# Shaping a minibinder for a Salinibacter GIY-YIG nuclease

How can a small protein cover exposed aromatic and aliphatic groups while also satisfying the charges and backbone atoms among them? This site on a GIY-YIG nuclease family protein from Salinibacter poses that problem to an 80-residue minibinder. Every structure and binding outcome here comes from computation, and none from measurement.

Target sequence: MGTADMRERQYYTYIMASRSGVLYVGMTNNLPRRVREHRRKEADSFTASYNVTRLVWYRAFPRPQDAIAAEKKIKGWLRKKKVALIEEKNPSWKDLGSAVMEEAR

Starting binder: QEEIEQTPFQRLLKRFARRFPRRVYRLRRRGIISDRQASRLSSAFPALLLAIDPGVNVDEDDSPEGRRRARARARALQAS

This is the structural model for those sequences.
Amino acid sequence: MGTADMRERQYYTYIMASRSGVLYVGMTNNLPRRVREHRRKEADSFTASYNVTRLVWYRAFPRPQDAIAAEKKIKGWLRKKKVALIEEKNPSWKDLGSAVMEEAR
Amino acid sequence: QEEIEQTPFQRLLKRFARRFPRRVYRLRRRGIISDRQASRLSSAFPALLLAIDPGVNVDEDDSPEGRRRARARARALQAS
């Protein structure tokens, strides 16, 4: 009935980027699907308008409230701090989206 | 000297970035600009703002609508 949905669930806080430097902070319980939505410009009008399609950072949490708290915290940061977070583990700003979507197969 | 908080000028630039896509959309729908011109504007405008002030936080998160959407997503995640 729905028991499989309660096991293995992960919640994500993530950052998307455009080539022009626009950053978008979000959260999701299905990161591969959400990245696909951004790439297809189906996530929201702002990110679609600015081609915000590259996944540059993410973190998994076992509880949704932790992902929500992390999203709210990061959204409140100045750009410099968001950039520092990204560059800590992704200094070349690689698009992590393809790998994330492949792992979900 | 690093400033931690956005300046009034940076907040103004962020407002421009937030409102710019609607302007481009309306110009396109009115036939004033082509699809190619609209795409170029949407790519160039954020880059211009960052060239003017590299610290500007170009995103939708601070708008009332952006915050409302973020809260709706959070509620949906907790319900699922």
């Amino acid at each position: 009935m729905g028991t499989a949905d309660m096991r293995e669930r992960q919640y994500y806080t993530y950052i998307m980027a455009s080539r022009s430097g626009v950053l978008y902070v979000g959260m999701t319980n299905n990161l591969p699907r959400r990245v696909r939505e951004h790439r297809r410009k189906e996530a929201d009008s702002f990110t679609a308008s600015y081609n915000v399609t590259r996944l540059v950072w993410y973190r998994a949490f076992p509880r949704p409230q932790d992902a929500i708290a992390a999203e709210k915290k990061i959204k409140g940061w100045l750009r410099k701090k968001k950039v520092a977070l990204i560059e800590e583990k992704n200094p070349s700003w690689k698009d992590l989206g393809s790998a994330v979507m492949e792992e979900a197969r | 000297q690093e400033e931690i908080e956005q300046t009034p000028f940076q907040r103004l630039l962020k407002r421009f970035a937030r409102r710019f896509p609607r302007r481009v959309y309306r110009l396109r729908r009115r036939g004033i600009i082509s699809d190619r011109q609209a795409s170029r504007l949407s790519s160039a405008f954020p880059a211009l703002l960052l060239a003017i002030d590299p610290g500007v936080n170009v995103d939708e998160d601070d708008s009332p609508e952006g915050r409302r959407r973020a809260r709706a997503r959070a509620r949906a995640l907790q319900a699922s």

Each design is made from the running best, initially the starting binder. Edited residues belong to the binder, and the partners they touch belong to the target.

## 1. Glu5Gln, Pro46Arg, Leu77Ala, Ser80Gln

Pro46 in helix 2 rests against target Val22 and Tyr50, and Leu77 in helix 3 against Met27, Thr28 and Asn29. Glu5 grazes Leu78, while Ser80 hydrogen-bonds to Asn29. Predicted binding is much weaker, with no reliable pose. Arginine may suit the nonpolar patch poorly, but its effect is not isolated.

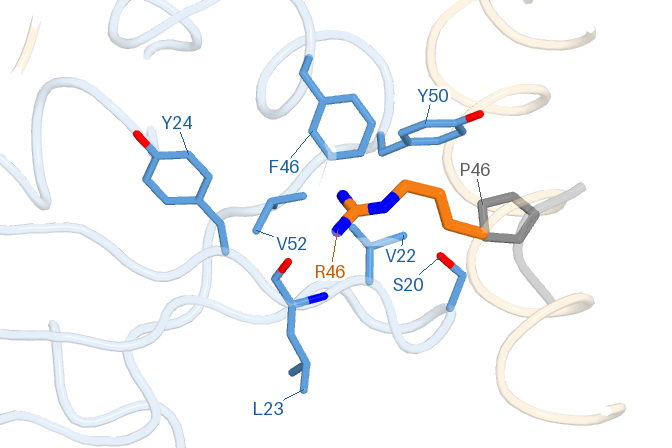
Pro46Arg overlaid on the earlier pose near target Val22 and Tyr50, with the old side chain gray, the new orange and target residues blue. These views use one predicted model apiece and draw its polar contacts as dashes; the discussion ignores those that don't recur across predictions.

## 2. Glu2Asp, Ile4Asp, Ser42Ala, Ser80Gln

Glu2 has no steady partner, and Ile4 lies against target Leu78. Ser42 in helix 2 hydrogen-bonds to the Ser49 backbone, and Ser80 to Asn29. Predicted affinity is lower. The binder's placement becomes uncertain, perhaps partly because alanine cannot replace the serine hydroxyl.

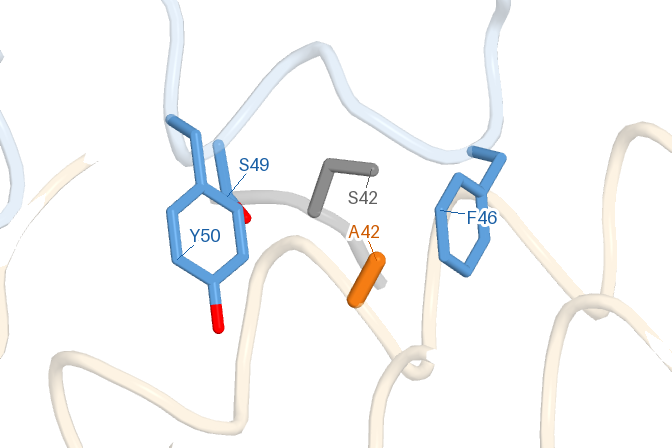
Ser42Ala beside target Ser49 and Tyr50.

## 3. Ser42Thr, Val56Gly, Asn57Met, Ser80Tyr

In the loop after helix 2, Val56 brushes target Arg79, and Asn57 hydrogen-bonds to Lys82 and the Trp77 backbone. The serines bond to Ser49 and Asn29 as before. The combination is predicted to be very damaging and yields no trustworthy complex. Lost hydrogen bonds or a looser loop could be responsible.

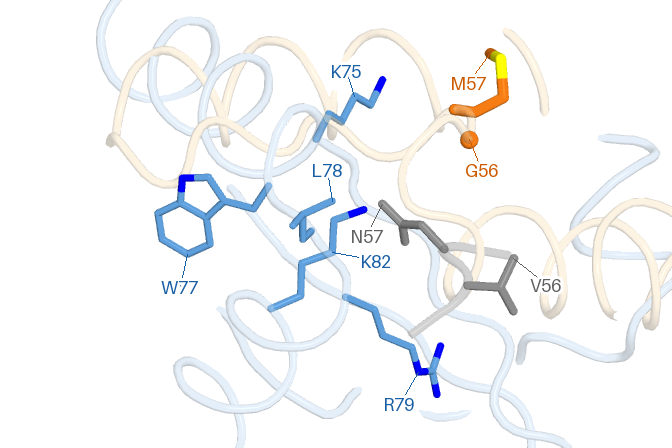
Asn57Met and Val56Gly on the earlier pose, near target Trp77, Arg79 and Lys82.

## 4. Ala47Gly

Ala47 in helix 2 only skims target Ser20. Predicted binding is far weaker, and no dependable pose emerges. So slight a contact hardly explains the loss; glycine's flexibility may instead destabilize the helix.

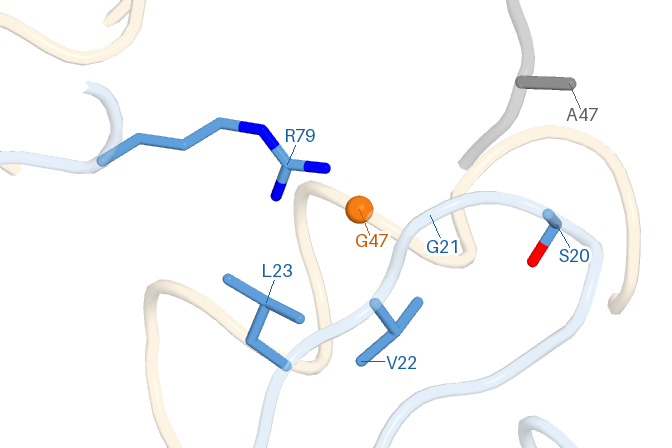
Ala47Gly on the earlier pose, near target Ser20 and Gly21.

## 5. Tyr25Arg, Pro46Phe, Ala74Arg, Gln78Ala

Tyr25 in helix 1 lacks a steady partner, Pro46 meets target Val22 and Tyr50, and Ala74 and Gln78 in helix 3 both touch Ile68. Predicted affinity is much higher, and all four edits enter the running best.

Arg25 hydrogen-bonds to target Ser49. Binder Phe46 keeps proline's partners and extends to Ser20 and Gly21. Arg74 lies along Met27, Ile68 and Lys72 and forms a salt bridge with Glu71, while Ala78 grazes Pro64 and Ile68. Elsewhere, binder Ser39 gains a hydrogen bond to Asn51. The aromatic ring plausibly fills more space, and arginine offers both a long stem for packing and a complementary charge, but no edit can take the credit alone.

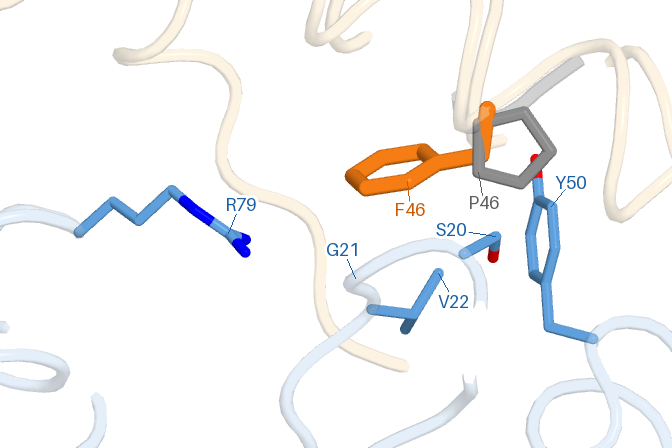
Pro46Phe among target Ser20, Gly21, Val22 and Tyr50.

## 6. Leu50Glu, Gly55Trp, Glu60Phe, Ser80Gly

Leu50 in helix 2 leans on target Arg79, which loop residue Gly55 just reaches. Glu60 touches target Phe46, and Ser80 hydrogen-bonds to Arg9 and Asn29. These edits are predicted to be severely damaging, leaving the pose unresolved. Possible causes include lost leucine packing and crowding in the loop.

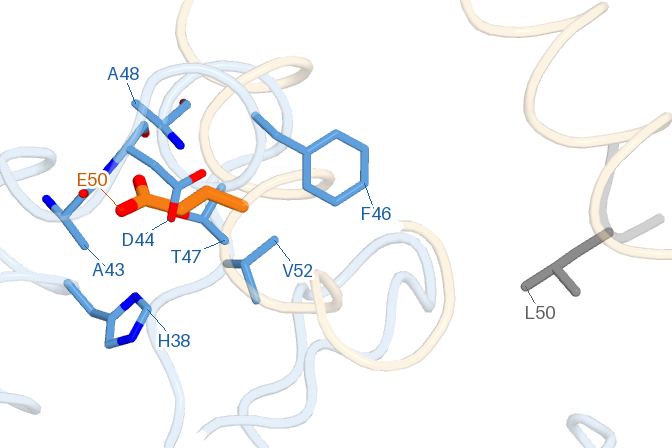
Leu50Glu on the earlier pose, with target Asp44, Phe46 and Thr47.

## 7. Ala17Leu, Ser39Asp, Ser42Leu, Asp59Thr

Ala17's backbone hydrogen-bonds to target Tyr50, which Ser42 also touches, and Ser39 bonds to Asn51. Loop residue Asp59 contacts Tyr24, bonds to the Val25 backbone and pairs with Lys75. Much weaker binding is predicted, without a credible pose. Removing the salt bridge is one plausible contributor.

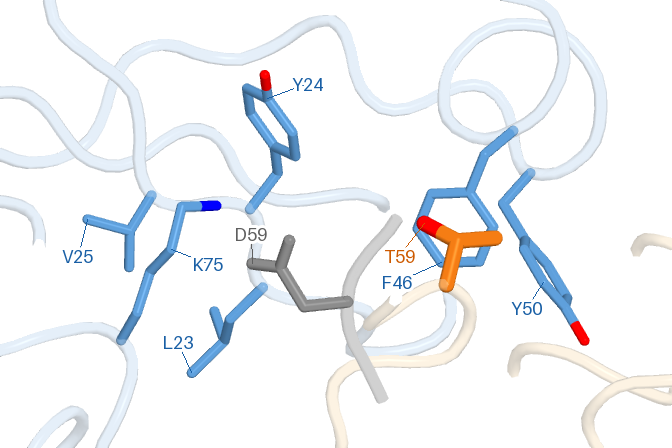
Asp59Thr on the earlier pose, near target Tyr24, Val25 and Lys75.

## 8. Pro21Trp

Pro21 in helix 1 nestles against target Ser49 and Tyr50. With tryptophan, predicted affinity is far lower and the binder cannot be placed reliably. The bulky indole probably does not fit where proline's compact ring sits.

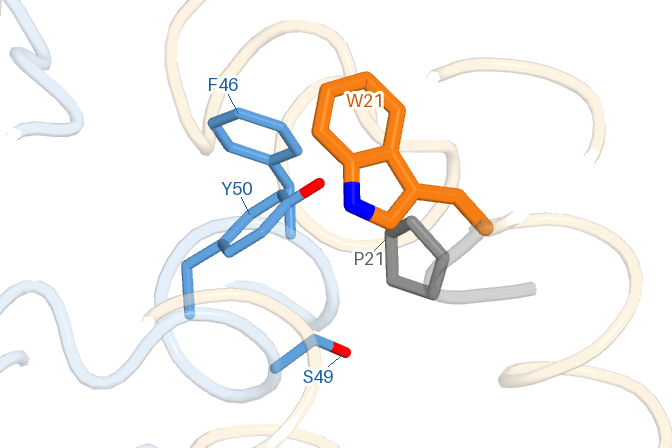
Pro21Trp on the earlier pose, near target Ser49 and Tyr50.

## 9. Ser43Thr, Leu50Ser, Asp59Val, Ala78His

Ser43 lightly touches target Ser20 and Asn51, as Ala78 does Pro64 and Ile68. Leu50 rests on Arg79, and Asp59 engages Tyr24, Val25 and Lys75. The set is predicted to be highly damaging, and no clear pose results. Losing Leu50 or Asp59 again looks costly, though neither is changed alone.

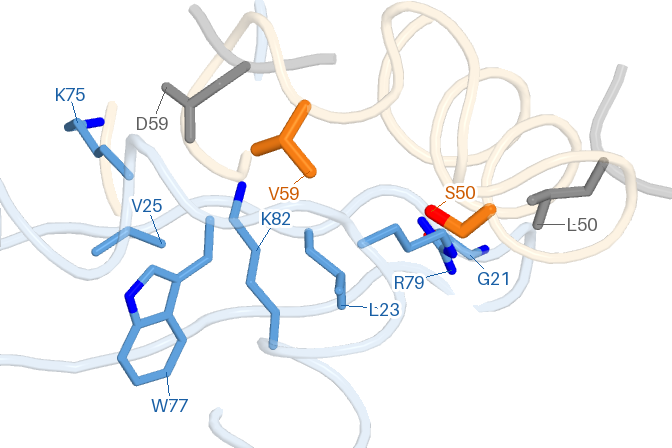
Asp59Val and Leu50Ser on the earlier pose, near target Lys75 and Arg79.

## 10. Ser42Asn

In the running best, Ser42 touches target Tyr50 but lacks its starting hydrogen bond to Ser49. Predicted binding is stronger, so the edit is carried forward. Asn42 bonds to the Ser49 backbone while staying against Tyr50. Its amide reaches farther than a serine hydroxyl, which likely closes the gap.

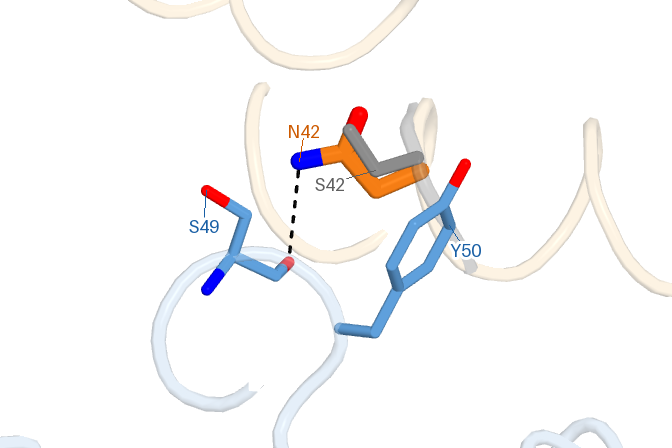
Ser42Asn beside target Ser49 and Tyr50.

## 11. Asn42Glu

Asn42 holds the target's Ser49 backbone and touches Tyr50. Glutamate gives much lower predicted affinity and no convincing pose. A carboxylate cannot donate a hydrogen bond, so it would be a poor partner if the backbone offers a carbonyl here.

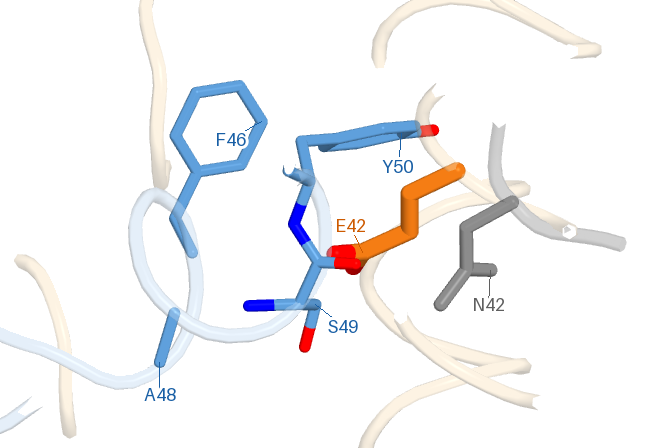
Asn42Glu on the earlier pose, near target Ser49 and Tyr50.

## 12. Glu3Asp, Glu5Asp, Arg25Lys, Phe45Tyr

Both glutamates brush target Leu78, and Glu3 also Lys81. Arg25 hydrogen-bonds to Ser49, while Phe45 skims Tyr50. Predicted binding is far weaker, with the arrangement left in doubt. Even conservative edits can matter: lysine may miss arginine's bond, or tyrosine's hydroxyl may disturb the binder's own packing.

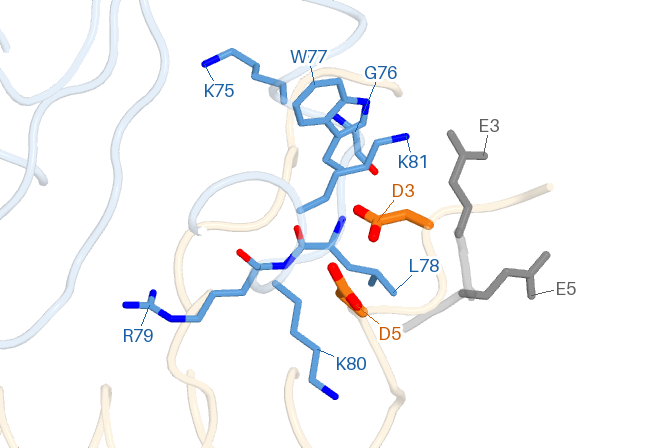
Glu3Asp and Glu5Asp on the earlier pose, near target Leu78 and Lys81.

## 13. Arg73His

Arg73 in helix 3 sits close to another positive residue, target Lys75. The edit is predicted to be very damaging. His73 only grazes Met27 and Arg34. Binder Arg74 loses Met27, and Leu77 loses Tyr11 and Pro64, although Leu50 gains Gly21 and Glu60 pairs with Lys75. Arginine may help seat helix 3 in a way that outweighs the repulsion.

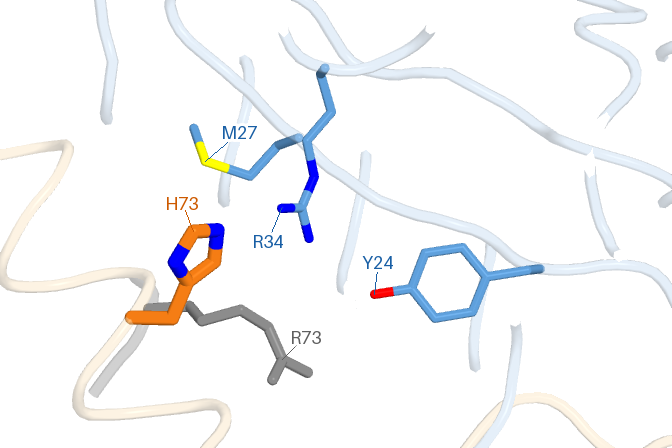
Arg73His with target Tyr24, Met27 and Arg34.

## 14. Ile4Glu, Leu77Ala

Ile4 lies against target Leu78, while Leu77 spans Tyr11, Met27, Thr28, Asn29, Pro64 and Ile68. The pair is predicted to be tolerated, with affinity about unchanged, and is not carried forward.

Glu4 keeps only a faint touch on Leu78. Ala77 retains Met27, Thr28 and Asn29 and adds a backbone hydrogen bond to Asn29, while binder Arg73 gains one to Tyr24. These bonds may offset the lost packing.

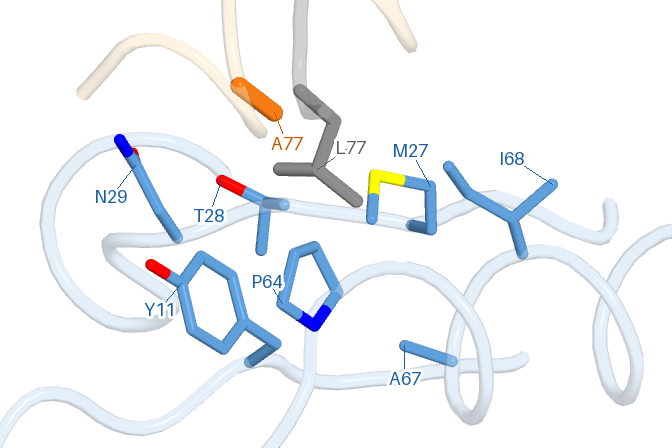
Leu77Ala among target Tyr11, Met27, Asn29 and Ile68.

## 15. Asn42Ile

Asn42 combines a bond to the target's Ser49 backbone with contact to Tyr50. Far lower affinity is predicted for isoleucine, with no reliable placement. Its branched hydrocarbon cannot hydrogen-bond, which, alongside the glutamate result, suggests that this position needs a donor of suitable length.

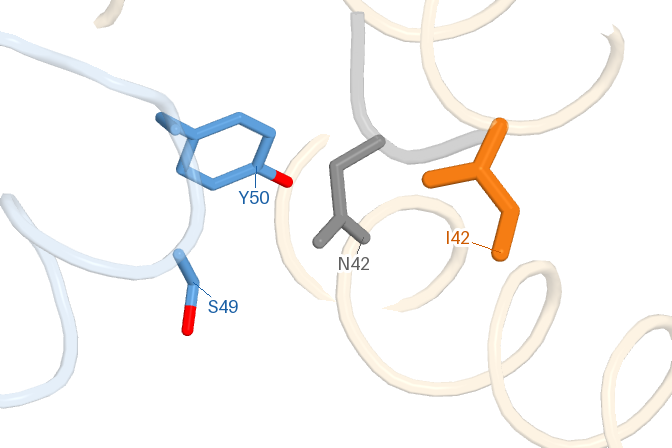
Asn42Ile on the earlier pose, near target Ser49 and Tyr50.

## 16. Val56Glu

Loop residue Val56 makes glancing contact with target Arg79. Predicted binding is much weaker, and the pose is uncertain. The contacts do not explain this, and a nearby opposite charge evidently does not guarantee a gain.

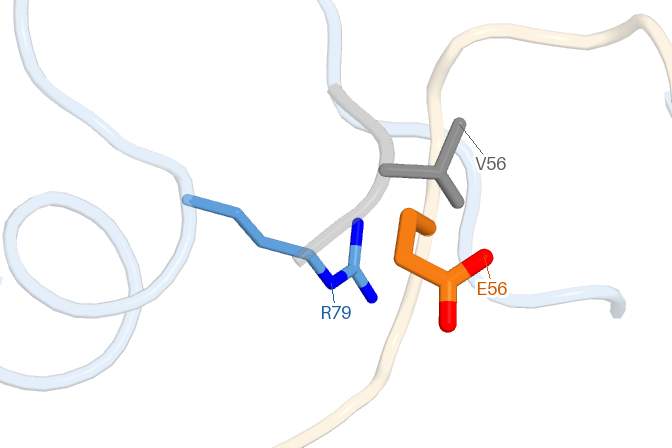
Val56Glu beside target Arg79.

## 17. Gln6Glu, Ala47Thr

Gln6 in the N-terminal loop brushes target Leu78, and Ala47 skims Ser20. Predicted affinity is higher, and both edits join the running best. Glu6 settles more fully against Leu78, while Thr47 still just reaches Ser20. Closer packing may help, as may an acid near this basic stretch of the target, but the two edits' contributions cannot be separated.

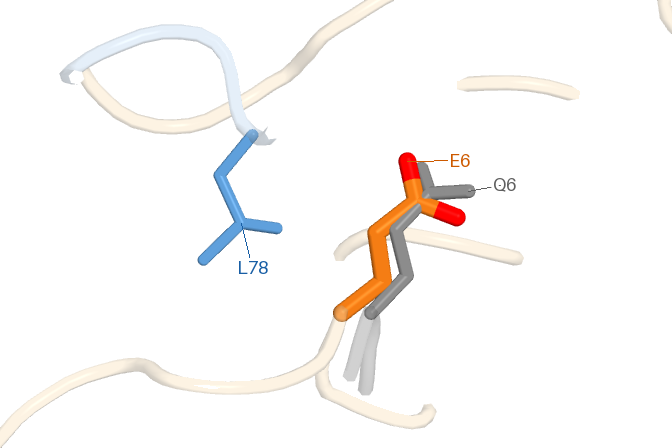
Gln6Glu beside target Leu78.

## 18. Arg25Asn, Phe46Arg, Asp59Thr, Ser80Gln

Arg25 bonds to target Ser49, and binder Phe46 covers Ser20, Gly21, Val22 and Tyr50. Asp59 pairs with Lys75, and Ser80's backbone bonds to Arg9. Together the edits are predicted to be severely damaging. No dependable complex appears, plausibly because an aromatic ring and a salt bridge go at once.

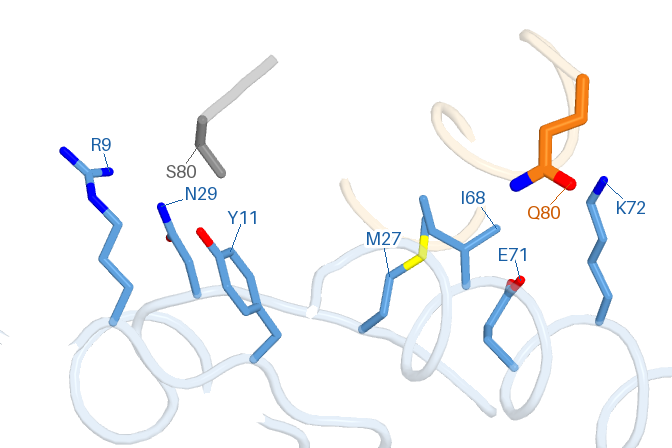
Ser80Gln on the earlier pose, near target Arg9 and Asn29.

## 19. Asn57Asp

Asn57 hydrogen-bonds to target Lys82 and the Trp77 backbone and rests against Arg79. Predicted affinity is far lower, with no well-defined pose. Aspartate has nearly the same shape but lacks the amide donor, so the backbone bond probably matters more than added attraction to basic neighbors.

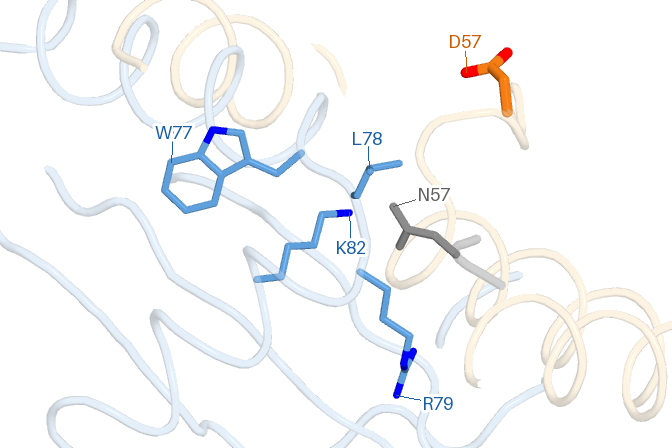
Asn57Asp on the earlier pose, near target Trp77, Arg79 and Lys82.

## What this target wants from a binder

Design 17 is the overall best, with a confidently modelled interface and much stronger predicted binding than the start. It carries Gln6Glu, Tyr25Arg, Ser42Asn, Pro46Phe, Ala47Thr, Ala74Arg and Gln78Ala.

Final binder: QEEIEETPFQRLLKRFARRFPRRVRRLRRRGIISDRQASRLNSAFFTLLLAIDPGVNVDEDDSPEGRRRARARRRALAAS

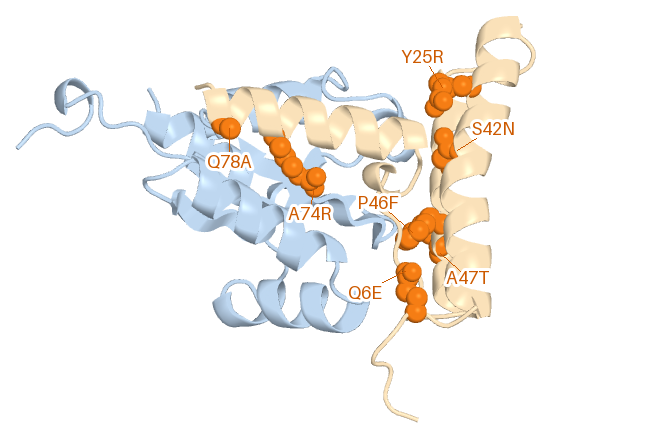
The final complex, with the target pale blue, the binder pale orange and side chains that differ from the start as orange spheres.

On the evidence of single edits, the predictions favor asparagine at binder positions 42 and 57, bonding to the target backbone at Ser49 and Trp77, along with compact Pro21 and long Arg73.

With less certainty about individual contributions, they favor an aromatic ring at 46 against target Val22 and Tyr50, arginines at 25 and 74 reaching Ser49 and Glu71, leucine at 50 against Arg79, and an acid at 59 beside Lys75. Binder positions 4 and 77 appear more forgiving.

The predictions argue against tryptophan at 21, glycine at 47, histidine at 73, isoleucine at 42, and acids at 42, 56 or 57, even where a positive target residue lies close by.